# Designing a minibinder against a CinA C-terminal domain-containing protein

The target is a CinA C-terminal domain-containing protein from the Terrabacteria group.

Target sequence: MKRVVDRLCKLKKTIATMESCTGGGVANEITNIPGASEAIRFSAVTYSNEYKIKMGVPASTIDQYSVYSMETAIDMSHAISKFADSDYGIGVTGKFCKKDPANPEGRDDLVYINIYDRENQKDYGIEVHSEVTTRRKNKAKVIAAITSHLLEIVK

Starting binder: SKKLAKKLRKASKKQLKDLRKVGKNAKSLEELQKNLRKVMRKKRRQVQKILRNEDEQRKFRPLRRRFHKKVERLVDRLIREQRRREQ

Predicted complex (target, then binder):
Amino acid sequence: MKRVVDRLCKLKKTIATMESCTGGGVANEITNIPGASEAIRFSAVTYSNEYKIKMGVPASTIDQYSVYSMETAIDMSHAISKFADSDYGIGVTGKFCKKDPANPEGRDDLVYINIYDRENQKDYGIEVHSEVTTRRKNKAKVIAAITSHLLEIVK
Amino acid sequence: SKKLAKKLRKASKKQLKDLRKVGKNAKSLEELQKNLRKVMRKKRRQVQKILRNEDEQRKFRPLRRRFHKKVERLVDRLIREQRRREQ
């Protein structure tokens, strides 16, 4: 994550995250880096469908695809980038191998991630298979995948 | 496959038609939103029966996203029109 934050600061670009299952872990890893306040100004943990909608995810996306879908992750990344006026947005939604009776659709063992480059209007979708293990370990797996892809996207 | 793409296109055309009918018949913003949601959730279940595994879902994600954008634009327009009628 340090190299990503250093590149963002050098480019004078910002990033924002809308996180669900990771609980703010992506933003936390970013803020662990000295100087991160120049790169990240706002992120949201939207742990309910209601608050995803309030933060700008269209209700039609959740109704048509479920909250556990790549399409919802895409709209989360777009919504947070717009809200924070950031150059990059990250959306994270999915399950850690546990059923959600209120939202039964989507795979129980997938986390859907989108990295949005607002300047270029480009989406980079990532699917991470979650494992039967601790939530902490699954969050770390998701954060590692995001970090790896950001190193390829942020030049 | 061409067979699955044809089934998805047919389902999308039906969904758009049903959404327009809901928009035409709605008596209130609350009724409109309720009935739009019902049509969209019905389509979601229909697509789940057409695309039964992860490989198929992944393969057809771009096509489904194009249909979703059409649905999103239509739903937004219908809601705006209903709000204007109630002002």
């Amino acid at each position: 994550m340090k190299r990503v934050v250093d590149r963002l600061c050098k480019l004078k670009k910002t990033i924002a995250t809308m996180e669900s299952c990771t609980g703010g872990g992506v933003a936390n890893e970013i803020t662990n880096i000295p100087g991160a306040s120049e790169a990240i100004r706002f992120s949201a943990v939207t742990y309910s469908n209601e608050y995803k909608i309030k933060m700008g995810v269209p209700a039609s996306t959740i109704d048509q695809y479920s909250v556990y879908s790549m399409e919802t992750a895409i709209d989360m990344s777009h919504a947070i980038s717009k809200f924070a006026d950031s150059d990059y947005g990250i959306g994270v939604t999915g399950k850690f191998c546990k059923k959600d009776p209120a939202n039964p659709e989507g795979r129980d063992d997938l986390v859907y991630i989108n990295i949005y480059d607002r300047e270029n209007q480009k989406d980079y979708g990532i699917e991470v298979h979650s494992e039967v293990t601790t939530r902490r370990k699954n969050k770390a797996k998701v954060i590692a995948a995001i970090t790896s892809h950001l190193l390829e996207i942020v030049k | 496959s061409k067979k699955l793409a044809k089934k998805l296109r047919k389902a999308s055309k039906k969904q758009l038609k049903d959404l327009r009918k809901v928009g035409k018949n709605a008596k209130s913003l609350e009724e409109l939103q309720k009935n739009l949601r019902k049509v969209m959730r019905k389509k979601r279940r229909q697509v789940q029966k057409i695309l039964r595994n992860e490989d198929e879902q992944r393969k057809f994600r771009p096509l489904r996203r194009r249909f979703h954008k059409k649905v999103e634009r239509l739903v937004d327009r219908l809601i705006r029109e209903q709000r204007r009628r109630e002002q």

Every structure and binding outcome here comes from a computer prediction, and none from a laboratory measurement.

## The binder's second and third helices

What comes of changing the binder's methionine 40 to lysine, in its second helix, and arginine 64 to phenylalanine, in its third? Predicted binding is weaker, so the starting design remains the incumbent. Neither version docks convincingly, leaving no contacts to explain the difference.

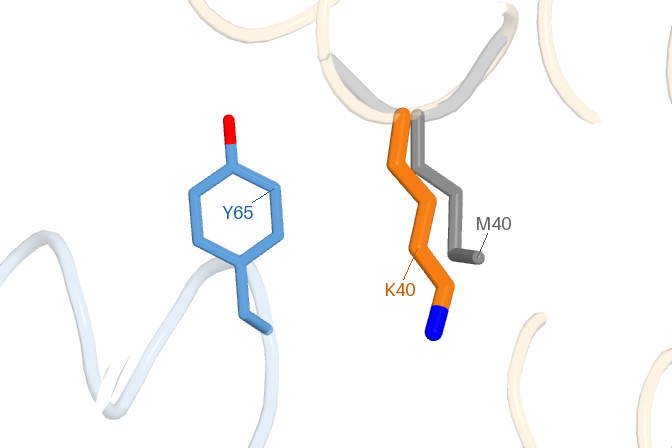
Methionine 40 to lysine near Tyr65, with the old binder laid onto the new pose, the old side chain gray, the new one orange and the target blue. These views use one predicted model apiece and draw its polar contacts as dashes; the text follows the consensus of the predictions, so the two can differ.

How about arginine 44 to leucine and arginine 61 to alanine, on the same two helices? This pair also weakens predicted binding. Two positive charges are gone, but the placement is still too uncertain to say why that matters.

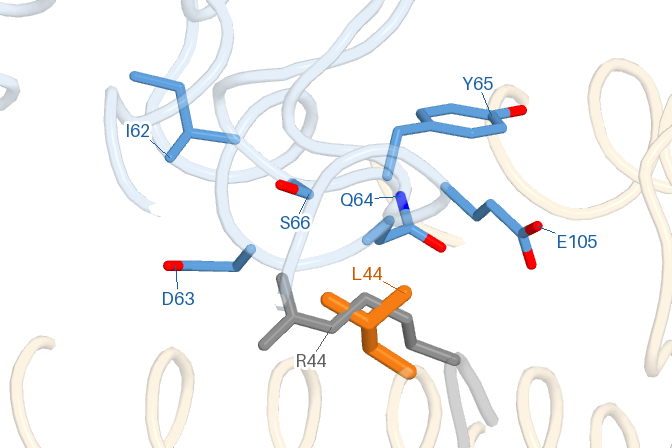
Arginine 44 to leucine, with the target's Ile62 through Ser66 and Glu105.

What if the third helix takes glutamine 57 to glutamate and histidine 68 to phenylalanine? Predicted binding is far stronger, and this design becomes the incumbent. The binder now has a definite position, with Phe68 against the target's helical residues Ser60, Thr61, Gln64 and Tyr65. Glu57 sits near the target's Glu71 and Glu127, which should repel it. The nonpolar ring is the likelier source of the gain, though the replacements arrive together.

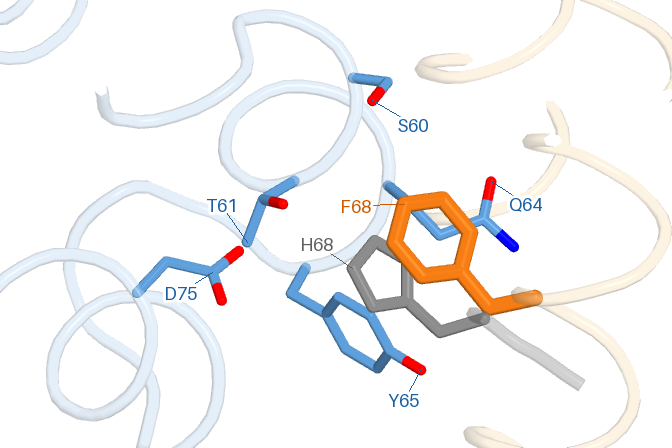
Histidine 68 to phenylalanine, with the target's Ser60, Thr61, Gln64 and Tyr65.

## Around the target's Ser60 to Tyr65

Can the binder's first helix accept glutamine 15 to tryptophan? Predicted binding becomes much weaker. Gln15 hydrogen-bonds to the target's Gln64, and with tryptophan there is no reliable docking. A bulky ring probably cannot stand in for that amide.

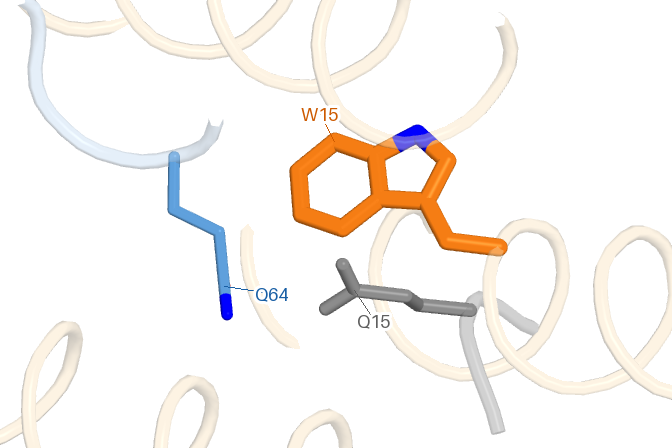
Glutamine 15 to tryptophan, with the target's Gln64.

What does methionine 40 to leucine do? It leaves predicted binding weaker. Both side chains rest against the target's Ser60 and Asp63, but the binder's Arg64 loses a backbone hydrogen bond to the target's Tyr65. Branched leucine may shift how the helices sit.

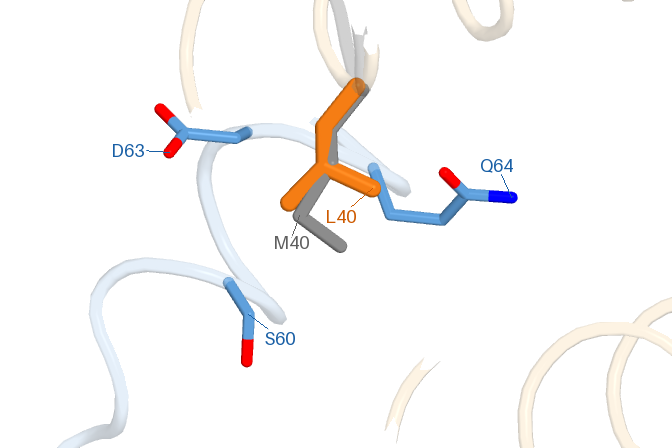
Methionine 40 to leucine, with the target's Ser60, Asp63 and Gln64.

Are arginine 44 to lysine and, in the third helix, glutamate 72 to lysine tolerated together? Predicted binding is far weaker, and the pose turns uncertain. In the incumbent, Arg44 hydrogen-bonds to the backbone of the target's Ile62 and Asp63, lies along Asp63 through Ser66, and forms a salt bridge with Glu105. Glu72 only grazes the target's Ser60 and Thr61. Either the altered hydrogen bonding or the charge reversal could be responsible.

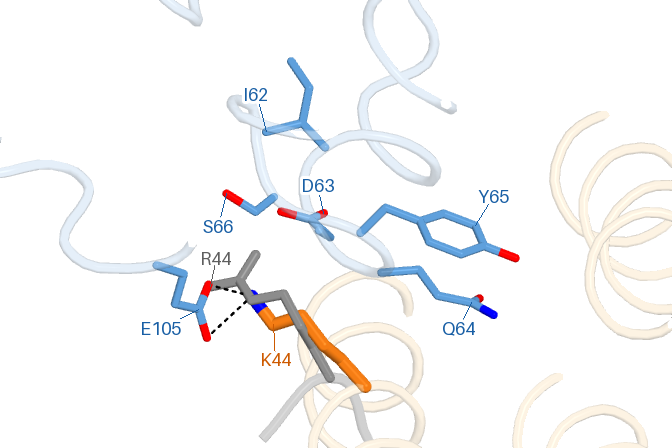
Arginine 44 to lysine, with the target's Ile62 through Ser66 and Glu105.

How do glutamine 48 to leucine, in the second helix, and glutamate 72 to glutamine fare? The result is weaker predicted binding. Position 48 still just brushes the target's Glu105, and Gln72 adds Pro58 to its faint contacts with the target. Elsewhere, the binder's Arg61 comes away from the target's Met70, which may matter more than either local change.

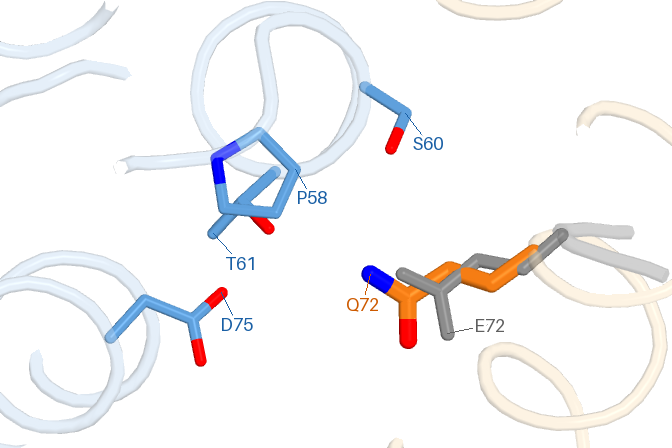
Glutamate 72 to glutamine, with the target's Pro58, Ser60 and Thr61.

## The target's Glu71, Glu105 and Glu127

What happens with arginine 44 to tryptophan and arginine 65 to tyrosine? Predicted binding turns far weaker, with no dependable pose. In the incumbent, Arg65 on the third helix lies against the target's Glu71 and pairs with its charge. Neutral rings can keep neither that salt bridge nor Arg44's, and their bulk may also interfere.

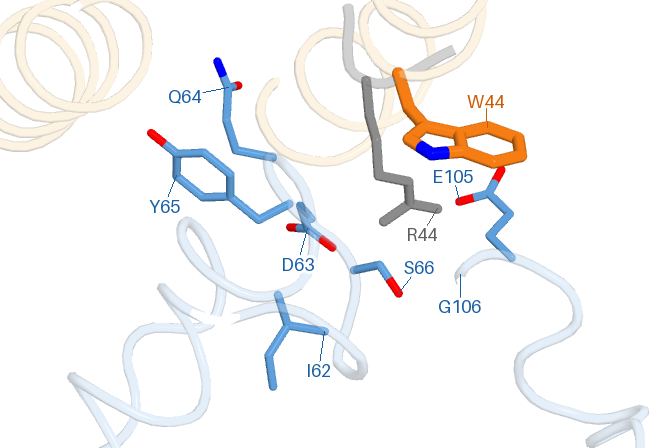
Arginine 44 to tryptophan, laid onto the earlier design's pose, with the target's Ile62 through Ser66, Glu105 and Gly106.

Does the binder benefit from glutamate 57 to arginine with phenylalanine 68 to arginine? Much weaker predicted binding follows, and the docking is no longer trustworthy. Arg57 ought to suit the target's nearby glutamates, so suspicion falls on putting a charge where Phe68 covers an uncharged patch.

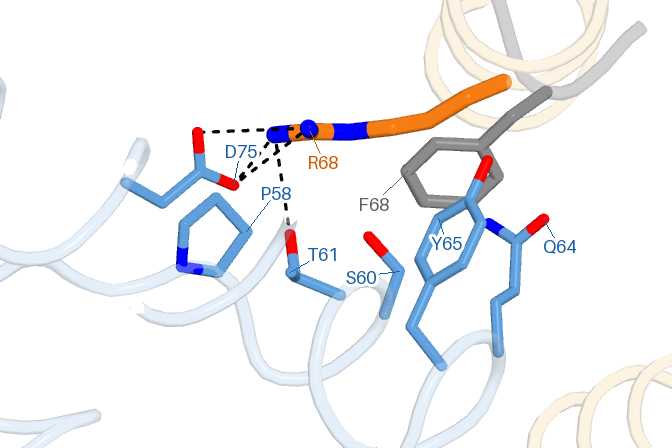
Phenylalanine 68 to arginine, with the target's Ser60, Thr61, Gln64 and Tyr65.

What about glutamate 57 to valine alongside arginine 58 to tyrosine? This design is predicted to bind far more weakly, and it finds no clear position. It removes Glu57's repulsion, but also Arg58's salt bridge with Glu127 on a target strand. Valine's poor fit in helices could add to the cost.

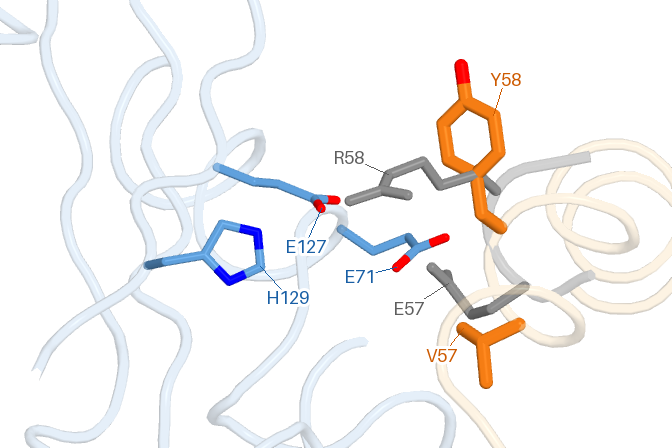
Arginine 58 to tyrosine and glutamate 57 to valine, with the target's Glu71, Glu127 and His129.

Where does arginine 44 to lysine lead when paired with glutamate 54 to proline, in the third helix? Predicted binding is weaker. Lys44 keeps the salt bridge with the target's Glu105 but loses the backbone hydrogen bonds. Pro54 still touches the target's Arg107, yet gives up Glu54's salt bridge to it and hydrogen bond to His129. The pose survives, suggesting that lysine alone does not explain the collapse seen with Lys72.

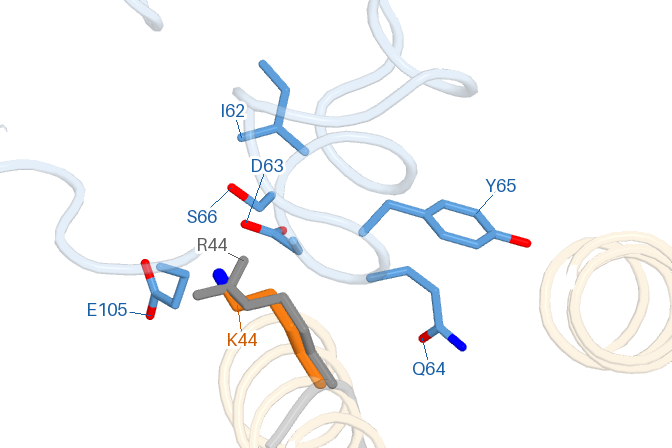
Arginine 44 to lysine, with the target's Ile62 through Ser66 and Glu105.

And arginine 44 to glutamine with arginine 61 to phenylalanine? They make predicted binding much weaker and leave the placement unresolved. In the incumbent, Arg61 leans on the target's Met70 and forms a salt bridge with Glu127. Phenylalanine might manage the first job but not the second, although Gln44 could share the blame.

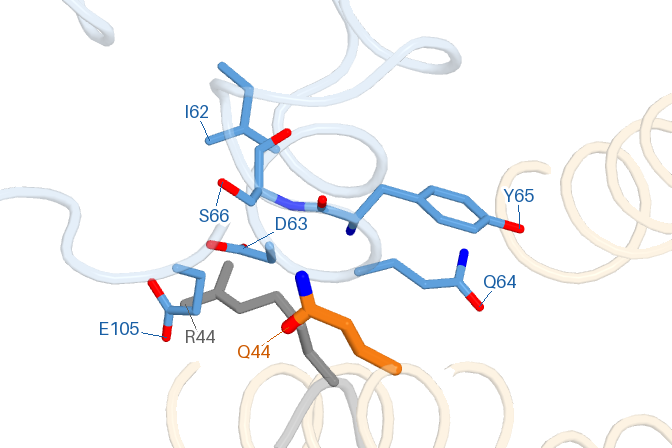
Arginine 44 to glutamine, with the target's Ile62 through Ser66 and Glu105.

## The target's helical patch and neighboring strands

How does methionine 40 to histidine compare? Binding comes out weaker in the prediction. His40 meets the target's Asp63 and Gln64 but leaves Ser60, which now hydrogen-bonds to the binder's Glu72. The binder's Glu57 escapes its repulsion, while Arg65 stops lying against the target's Glu71. The lost packing seems to outweigh the gains.

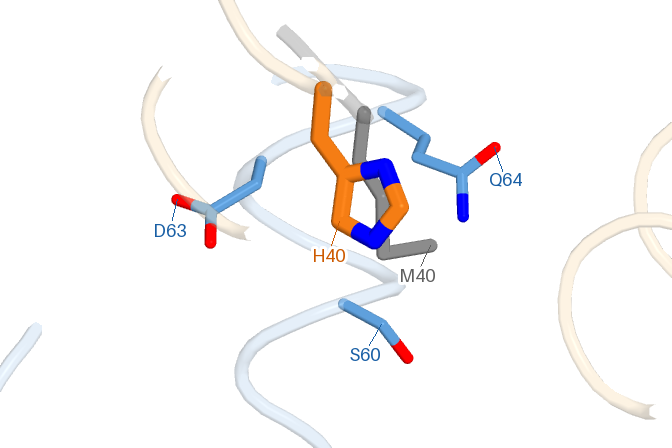
Methionine 40 to histidine, with the target's Ser60, Asp63 and Gln64.

What is the effect of arginine 58 to histidine? Predicted binding weakens. His58 touches and hydrogen-bonds to the target's Glu127, but the salt bridge is gone. Since Glu57's repulsion disappears too, the loss suggests that a full positive charge is valuable here.

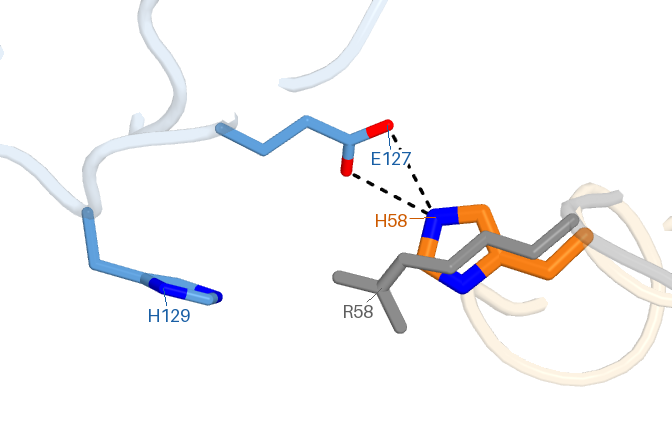
Arginine 58 to histidine, with the target's Glu127 and His129.

What follows from glutamate 54 to aspartate and phenylalanine 68 to leucine? Far weaker binding is predicted, without a credible pose. Shorter aspartate may not reach the target's Arg107 and His129, and leucine offers less surface than a flat ring against the target's Tyr65. The two effects cannot be separated.

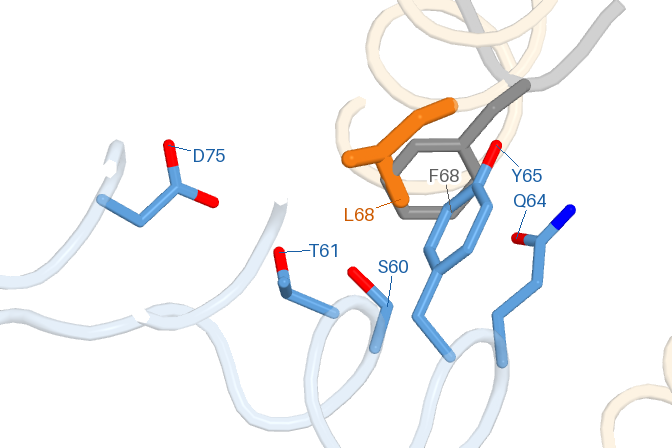
Phenylalanine 68 to leucine, with the target's Ser60, Thr61, Gln64 and Tyr65.

How does the binder respond to methionine 40 to tyrosine and glutamate 54 to histidine? Predicted binding is stronger, making this the new incumbent. Tyr40 keeps the target's Ser60 and Asp63 while adding Gln64. His54 gives up the salt bridge to Arg107 and the bond to His129, but nestles against the target's Arg107 and Leu110 and hydrogen-bonds to Glu127, which Glu54 repelled. The binder's Glu57 also clears Glu127, while Phe68 loses the target's Thr61. Broader packing and less repulsion may both contribute.

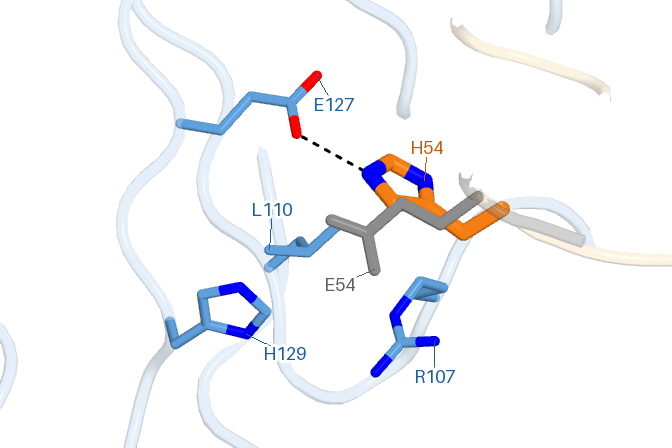
Glutamate 54 to histidine, with the target's Arg107, Leu110, Glu127 and His129.

## The second helix against the target's Asp63 and Gln64

What does arginine 44 to glycine bring? It strengthens predicted binding, and the design takes over as incumbent. Arginine's hydrogen bonds and salt bridge vanish, and Gly44 hardly reaches the target's Gln64, but the binder's Lys43 now settles against that residue. Removing the side chain may let the helix sit better, though the contacts only partly explain the gain. Arg44's extensive interactions are evidently dispensable in this design.

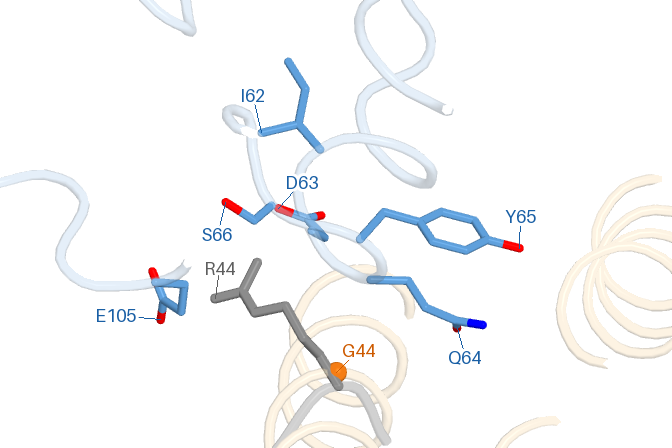
Arginine 44 to glycine, with the target's Ile62 through Ser66 and Glu105.

What if the second helix takes arginine 37 to leucine and tyrosine 40 to phenylalanine? Predicted binding is far weaker, and the docking becomes doubtful. In the incumbent, Arg37 rests on the target's Ala59 and Asp63 and forms a salt bridge with the latter. Losing that charge, tyrosine's hydroxyl or both could explain the drop.

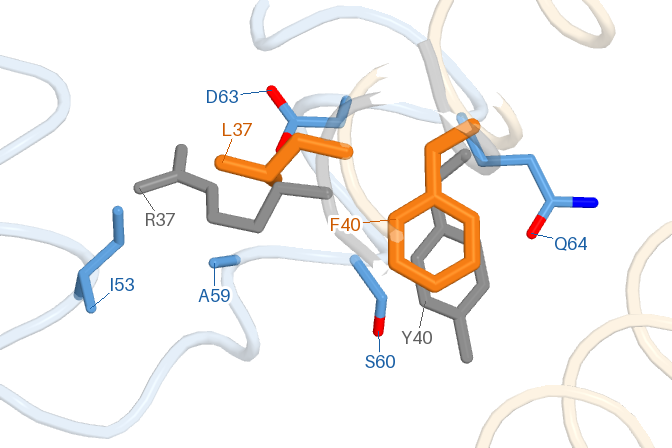
Tyrosine 40 to phenylalanine and arginine 37 to leucine, with the target's Ala59, Ser60, Asp63 and Gln64.

## What the target wants

The best design carries Tyr40, Gly44, His54, Glu57 and Phe68. It has a confidently modelled interface and far stronger predicted binding than the start.

Its sequence: SKKLAKKLRKASKKQLKDLRKVGKNAKSLEELQKNLRKVYRKKGRQVQKILRNHDEERKFRPLRRRFFKKVERLVDRLIREQRRREQ

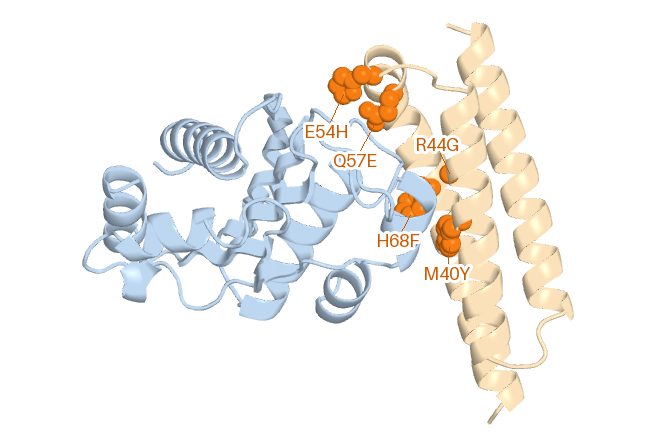
The whole complex, with the target pale blue, the binder pale orange and side chains that differ from the start as orange spheres.

The predictions favor aromatic rings at binder positions 40 and 68, tyrosine and phenylalanine respectively, over the target's Ser60 to Tyr65 patch. They also favor polar partners there: the binder's Gln15, Arg64 and Glu72 hydrogen-bond to the target's Gln64, Tyr65 and Ser60, in that order. Glycine at 44 is preferred to arginine, with Lys43 alongside.

Facing the target's acids, the predictions favor arginines: Arg37 and Arg41 for Asp63, Arg65 for Glu71, and Arg61 for Glu127. Arg58 also looks worth keeping, although its salt bridge does not appear in the best design. Histidine at 54 suits the target's Arg107, Leu110 and Glu127. Much of this evidence comes from paired replacements, and the binder's Glu57, still near the target's Glu71, has no demonstrated benefit.

The predictions argue against tryptophan at 15, leucine or histidine at 40, histidine at 58 and, less directly, giving up Phe68 or the arginines that face acids.